How do you hold on to a protein surface where greasy side chains, exposed backbone and charged loops sit side by side? Covering the greasy parts pays, but each polar group buried along the way needs a partner to replace the water it loses. That is the problem facing a 63-residue minibinder against an acyl-CoA thioesterase from an Actinomycetota bacterium.

Target sequence: MVVVPVYRRFSDLDPLGHVNNVVYHDYLQEARVVQMNDIGSIVNAEFAQIVVKQEIHHIKPLSYSREPIMIEVSLTSLTRATYTLAYRVFDETGELVAEATSQLAVVDPSSGRPIRIPEVIAERLKGPA

Starting binder: GPPPPDGKSYYVSPESFRAQLVAFVKANGLEHLLPPITMKRAKKMADYFNAGGDEDEDFDDDQ

Modelled complex:
Amino acid sequence: MVVVPVYRRFSDLDPLGHVNNVVYHDYLQEARVVQMNDIGSIVNAEFAQIVVKQEIHHIKPLSYSREPIMIEVSLTSLTRATYTLAYRVFDETGELVAEATSQLAVVDPSSGRPIRIPEVIAERLKGPA
Amino acid sequence: GPPPPDGKSYYVSPESFRAQLVAFVKANGLEHLLPPITMKRAKKMADYFNAGGDEDEDFDDDQ
């Protein structure tokens, strides 16, 4: 499990003063980028990650604060070519505001073919033994 | 987006597939190494990806 602080922007708000629901997808993406940060320097034209499904359950409206939200990211399944992440999103008071899942596939960026998940990605997703 | 085809748990539209690959290429500085990901090319890739069936069946048939 990885916990990622993510900062809201004032422009994230809808006219009711709540974070627009579509913006949550950007927060989940930021959490994934941080999860993969240590291997981001291993740039390779042989693989890319594609979100194939993402579901967000909104529990409580999220308002503006300069304090970060906290996103817990956990690996829930790993197959040869896909993986699934679960997310728990907490506001600055520690209250749960959303839960989500992402299913990702690994593909060759030149052809779009699904490929076997590289060991470096698999080990990062599992974390330390 | 459209519901997944029968027997599959996922579907990725060509527009989403292209947008994600363009972002990946840009983030990793790969523009000079790969052909441009046009909508025509992305549609072929996405159609193959969506038609590829179970990810466990086809990925190791290069032996």
């Amino acid at each position: 499990m990885v916990v990622v602080p993510v900062y809201r922007r004032f422009s994230d708000l809808d006219p009711l003063g709540h974070v627009n629901n579509v913006v949550y997808h950007d927060y989940l993406q930021e959490a994934r980028v941080v999860q993969m940060n240590d291997i981001g320097s291993i740039v390779n034209a042989e693989f890319a990650q594609i979100v194939v499904k993402q579901e967000i359950h909104h529990i409580k409206p999220l308002s503006y604060s300069r304090e970060p939200i906290m996103i817990e990211v956990s690996l829930t399944s790993l197959t040869r070519a896909t993986y699934t992440l679960a997310y728990r999103v907490f506001d600055e008071t520690g209250e749960l505001v959303a839960e989500a899942t992402s299913q990702l596939a690994v593909v060759d960026p030149s052809s779009g073919r699904p490929i076997r998940i590289p060991e470096v990605i698999a080990e990062r997703l599992k974390g330390p033994a | 987006g459209p519901p997944p085809p029968d027997g599959k748990s996922y579907y990725v539209s060509p527009e989403s597939f292209r947008a994600q690959l363009v972002a990946f290429v840009k983030a990793n500085g790969l523009e000079h190494l790969l052909p441009p990901i046009t909508m025509k090319r992305a549609k072929k890739m996405a159609d193959y990806f969506n038609a590829g069936g179970d990810e466990d069946e086809d990925f190791d048939d290069d032996q």

All structures and outcomes here are computed predictions, untested by experiment.

At the start, the binder's first helix sets Phe17, Leu21 and Phe24 against a patch around target Ile50 and Pro109. Its third helix puts Phe49 near target Val107, and a short strand touches target Val52. Each mutant is built on the running best and compared with it.

The takeaway for Leu21→Trp, Leu34→Lys and Phe49→Ile: predicted binding holds about steady. The binder docks differently, with Trp21 keeping target Pro109 but losing Ile50, and Lys34 in the second helix letting go of the target. Ile49 leaves the Val107 patch for target Arg80, Ala81, Ile115 and Arg116, which may offset those losses. The starting design remains the running best.

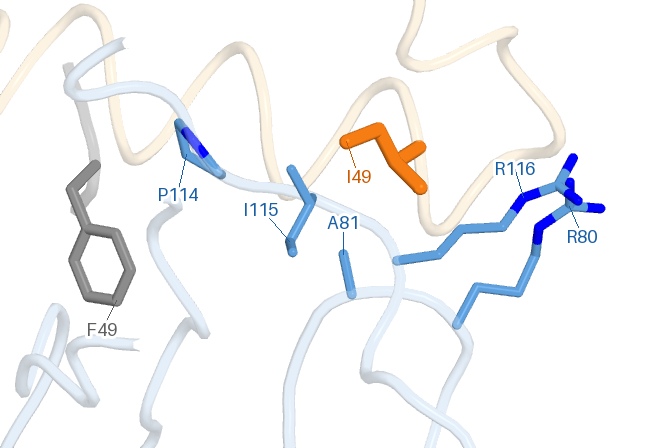
Phe49→Ile near target Arg80, Ala81 and Ile115, with the old side chain gray, the new one orange and target residues blue. These views use one predicted model apiece and draw its polar contacts as dashes; the text follows the consensus of the predictions, so the two can differ.

If Asp6→Pro, Lys8→Gln and Met45→Ala are made, the binder is predicted to bind far better. In the third helix, Met45 lay against target Ser111 and Gly112, whereas Ala45 only grazes Gly112. Loop position 6 still makes no lasting contact, and Gln8 in the strand now brushes target Gln54 and Ile56.

The binder also shifts, giving up contacts with target Ser110, while its Tyr10 settles against target Val51 and Lys53 and forms a backbone hydrogen bond with Gln54. Better strand pairing may explain the gain, though no single swap can claim it. All three carry forward.

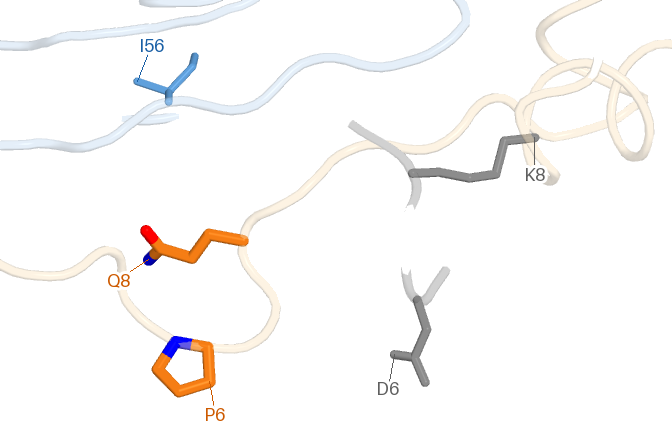
Lys8→Gln and Asp6→Pro, with target Ile56.

Binding-wise, the mutant with Pro5→Ala and Leu21→Asn is predicted to be badly impaired. Loop residue Pro5 only skimmed target His57, but Leu21 rested on target Ile50 and Pro109. A polar amide on that greasy patch is the likelier reason the binder no longer docks convincingly.

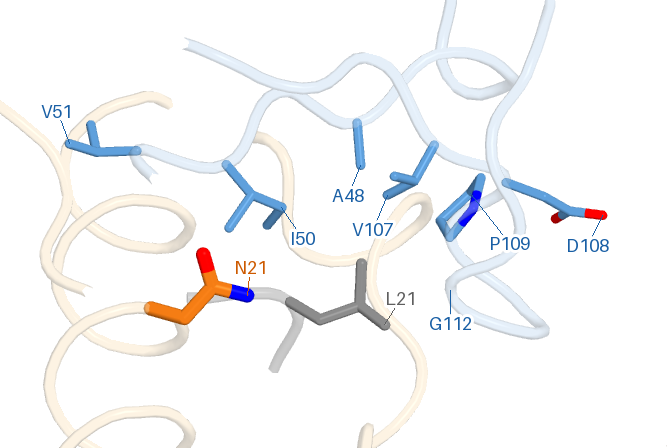
Leu21→Asn near target Ile50 and Pro109.

Here's the takeaway for Tyr11→Met, Ile37→Thr and Asp54→Thr: predicted binding deteriorates sharply. The strand's Tyr11 hydrogen-bonded to target Lys53. In the binder's loops, Ile37 touched target Ser111, and Asp54 hydrogen-bonded along target Thr79 to Thr82. The mutant cannot be placed reliably, perhaps because methionine lacks the hydroxyl and threonine is a poor substitute for a carboxylate.

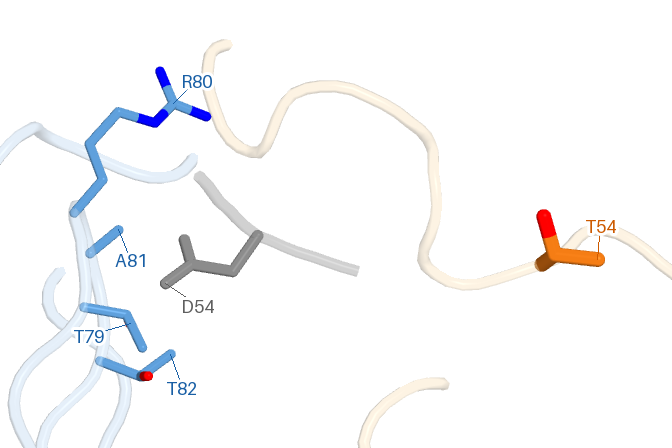
Asp54→Thr beside target Thr79, Arg80, Ala81 and Thr82.

With Tyr11→Arg and Val12→Trp, the binder is expected to bind far worse. Val12, just past the strand, met target Val52 through both backbone and side chain. Tryptophan may crowd that pairing, while Arg11 would bring a positive charge up to target Lys53. No dependable bound structure emerges to settle it.

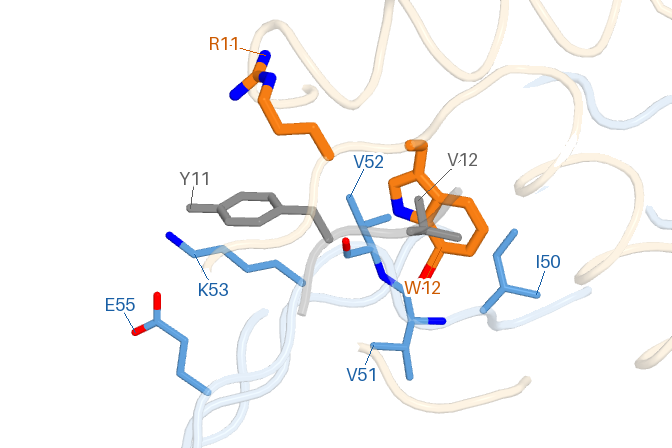
Val12→Trp and Tyr11→Arg near target Val52 and Lys53.

In predicted binding, the Gly7→Val mutant is improved. Glycine had no stable contact, while valine leans on target His57. Binder Pro6 now pairs backbones with target His58, and binder Arg41 reaches target Ser111. Valine's branched side chain favors extended backbone, so it plausibly steadies the strand as well as adding contact. This becomes the running best.

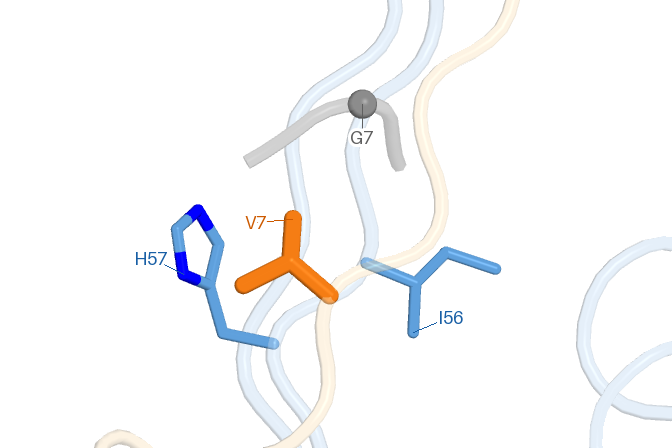
Gly7→Val beside target Ile56 and His57.

The upshot for Pro6→Asp, Gln8→Lys and Val25→Thr: modelled binding falls steeply, with no clear docking. In the running best, Gln8 hydrogen-bonds to target Asn21, His25 and His58 and pairs backbones with Ile56. Lysine's side chain cannot both donate and accept hydrogen bonds as glutamine's does. Losing Pro6 against target His58, or making the first helix's Val25 polar, could also matter.

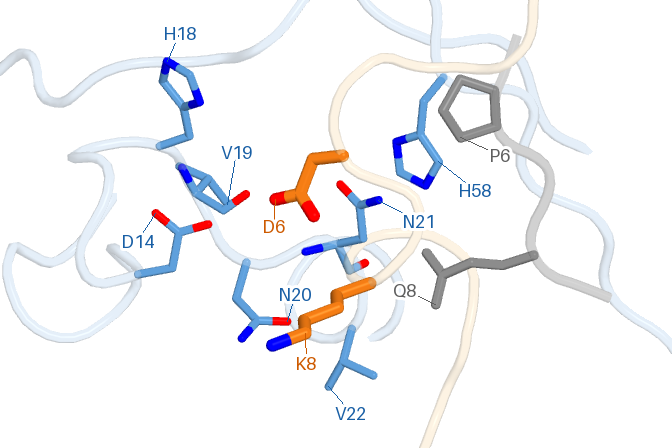
Gln8→Lys and Pro6→Asp near target Asn21 and His58.

Make Leu21→Met, Asn28→Pro and Leu30→Met, and the binder is predicted to bind far worse. Leu21 covered target Ile50 and Pro109, Leu30 in the second helix grazed target Ala45, and Asn28 had no regular partner. The mutant's placement is uncertain. Proline may disrupt the first helix, or the flexible methionines may fit less snugly.

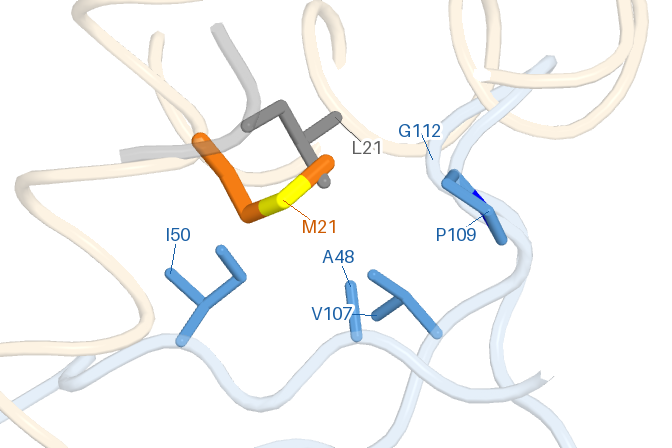
Leu21→Met near target Ile50 and Pro109.

Binding-wise, Val25→Leu is computed to be severely impaired, with no trustworthy bound arrangement. Val25 only brushes target Pro109, so the contacts don't explain this. Possibly the longer side chain upsets the packing of the first helix.

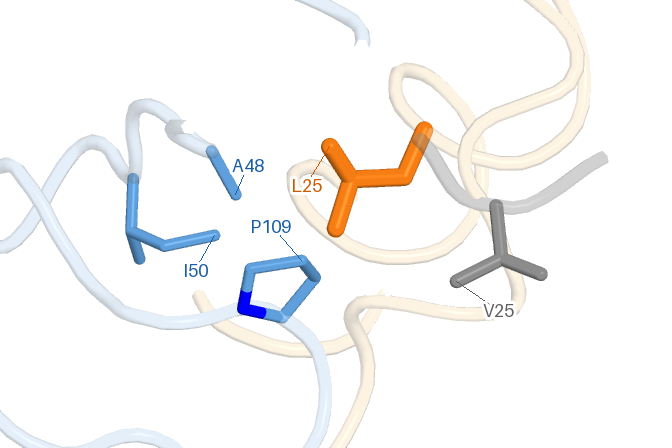
Val25→Leu with target Ala48, Ile50 and Pro109.

The takeaway for Phe17→Tyr: predicted binding deteriorates greatly. Phe17 nestles against target Ile50, Val107 and Gly112, and adding just a hydroxyl leaves the docking unresolved. That largely nonpolar spot probably offers it too little room or no hydrogen-bond partner.

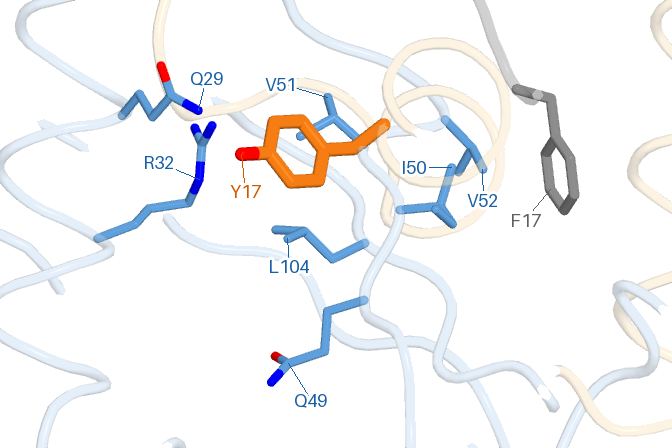
Phe17→Tyr near target Ile50, Val51 and Val52.

If Phe24→Ser, Phe49→Ile and Phe59→Leu are made, expected binding is far worse. Phe24 spanned target Asn44, Ala45, Phe47, Ala48 and Pro109. Phe49 covered target Val52, Thr82, Ala105, Val107 and Pro114, and Phe59 in the tail lay on target Arg113 and Pro114. The smaller replacements presumably leave much of this bare, and no convincing complex forms.

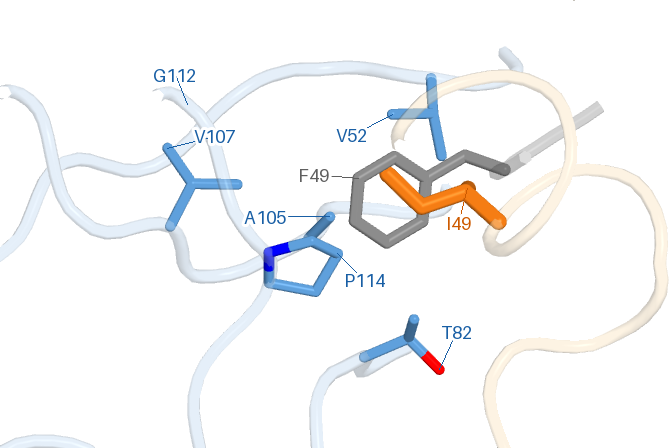
Phe49→Ile among target Val52, Ala105, Val107 and Pro114.

The mutant with Val25→Leu and Asp60→Glu is heavily impaired in predicted binding and cannot be positioned with confidence. Asp60 in the tail hardly reached target Arg113. Since Val25→Leu does such damage alone, this says little about the glutamate.

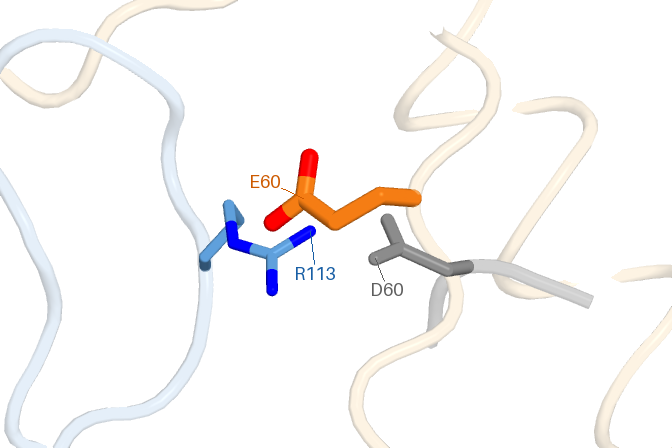
Asp60→Glu with target Arg113.

Here's the upshot for Phe17→Val, Ile37→Phe and Arg41→Ser: computed binding drops a long way, and the docking is unclear. Valine probably underfills Phe17's place on target Ile50 and Val107. Ile37 and the third helix's Arg41 both touched target Ser111, so the blame may be shared.

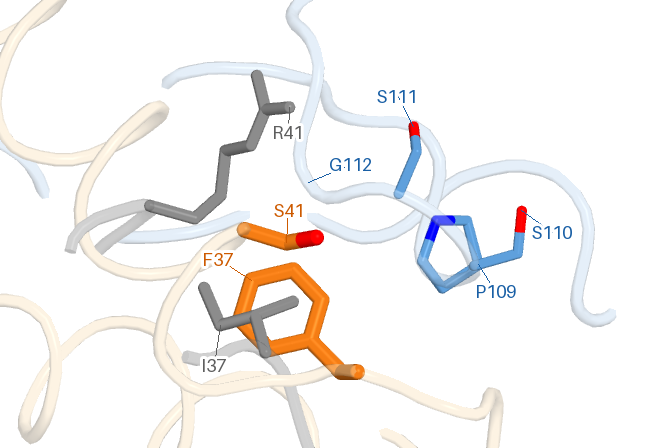
Ile37→Phe and Arg41→Ser beside target Ser110 and Ser111.

Given Phe49→His and Asp60→Gly, the binder is predicted to bind much worse, finding no definite seat. Histidine keeps a ring but is probably too polar for the patch around target Val52 and Val107. Glycine gives up a side chain that only skimmed target Arg113, though it may also loosen the tail.

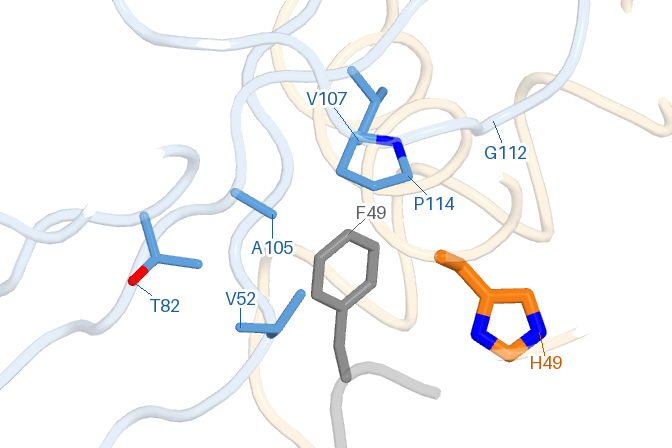
Phe49→His among target Val52, Thr82, Val107 and Pro114.

Binding-wise, the mutant with Ser9→Lys and Pro36→Lys is predicted to be improved. The strand's Ser9 merely brushed target Gln54 and Glu55, whereas Lys9 lies against Glu55, where opposite charges may help. In the second helix, Lys36 reaches target Ser110, which proline did not.

Elsewhere, binder Phe17 gains target Val52, Ala45 closes on target Gly112, and Arg41 regains its hydrogen bond to the backbone of target Ser110, although Ile37 leaves target Ser111. Both swaps join the running best.

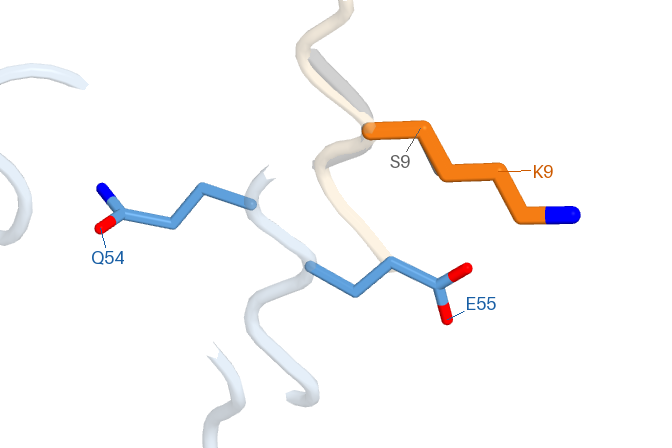
Ser9→Lys beside target Gln54 and Glu55.

The takeaway for Gln8→Ala, Gln20→Tyr and Arg41→Ala: predicted binding deteriorates sharply, with no reliable placement. All three original residues made hydrogen bonds: Gln8 to target Asn21, His25 and His58, Gln20 in the first helix to the backbone of target Val51, and Arg41 to that of target Ser110. Alanine's side chain cannot make such bonds, and tyrosine probably has the wrong reach.

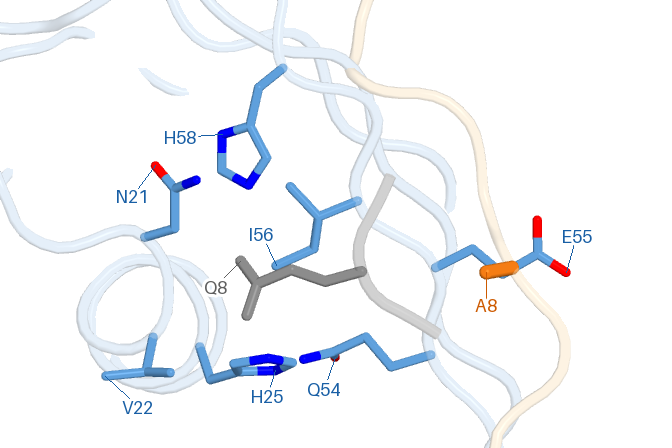
Gln8→Ala near target Asn21, His25 and His58.

The best design overall carries Asp6→Pro, Gly7→Val, Lys8→Gln, Ser9→Lys, Pro36→Lys and Met45→Ala. It is predicted to bind far better than the start, through a confidently modelled interface.

Final binder: GPPPPPVQKYYVSPESFRAQLVAFVKANGLEHLLPKITMKRAKKAADYFNAGGDEDEDFDDDQ

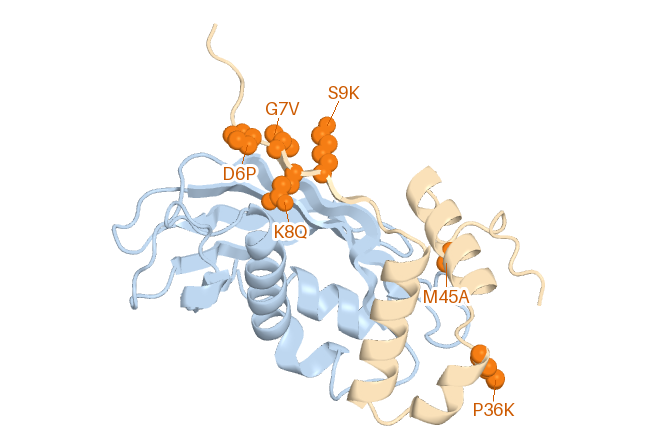
The whole final complex, with the target pale blue, the binder pale orange and side chains that differ from the start as orange spheres.

So what does this target want? The predictions favor a binder whose residues 6 to 12 pair backbones with the target strand from Val52 to His58. Along it they prefer Val7, with Pro6, a hydrogen-bonding Gln8 and a positive Lys9 supported as parts of combined swaps, and Tyr10, Tyr11 and a compact Val12 retained.

They also favor nonpolar cover over target Ile50, Val52, Val107 and Pro109, supplied by binder Phe17, Leu21, Phe24 and Phe49, with a small Ala45 against target Gly112. Around this core, binder Gln20 and Arg41 hydrogen-bond to target backbone. The acidic tail meets the target's loops, with Asp54 accepting hydrogen bonds, and Asp56 and Asp61 forming salt bridges to target Arg80 and Arg113.

The clearest things to avoid are a hydroxyl on binder Phe17 and leucine in place of Val25. On the less direct evidence of combined swaps, the predictions also disfavor polar residues at binder positions 21, 24 and 49, bulk at 12, and the loss of the hydrogen-bonding side chains at the rim.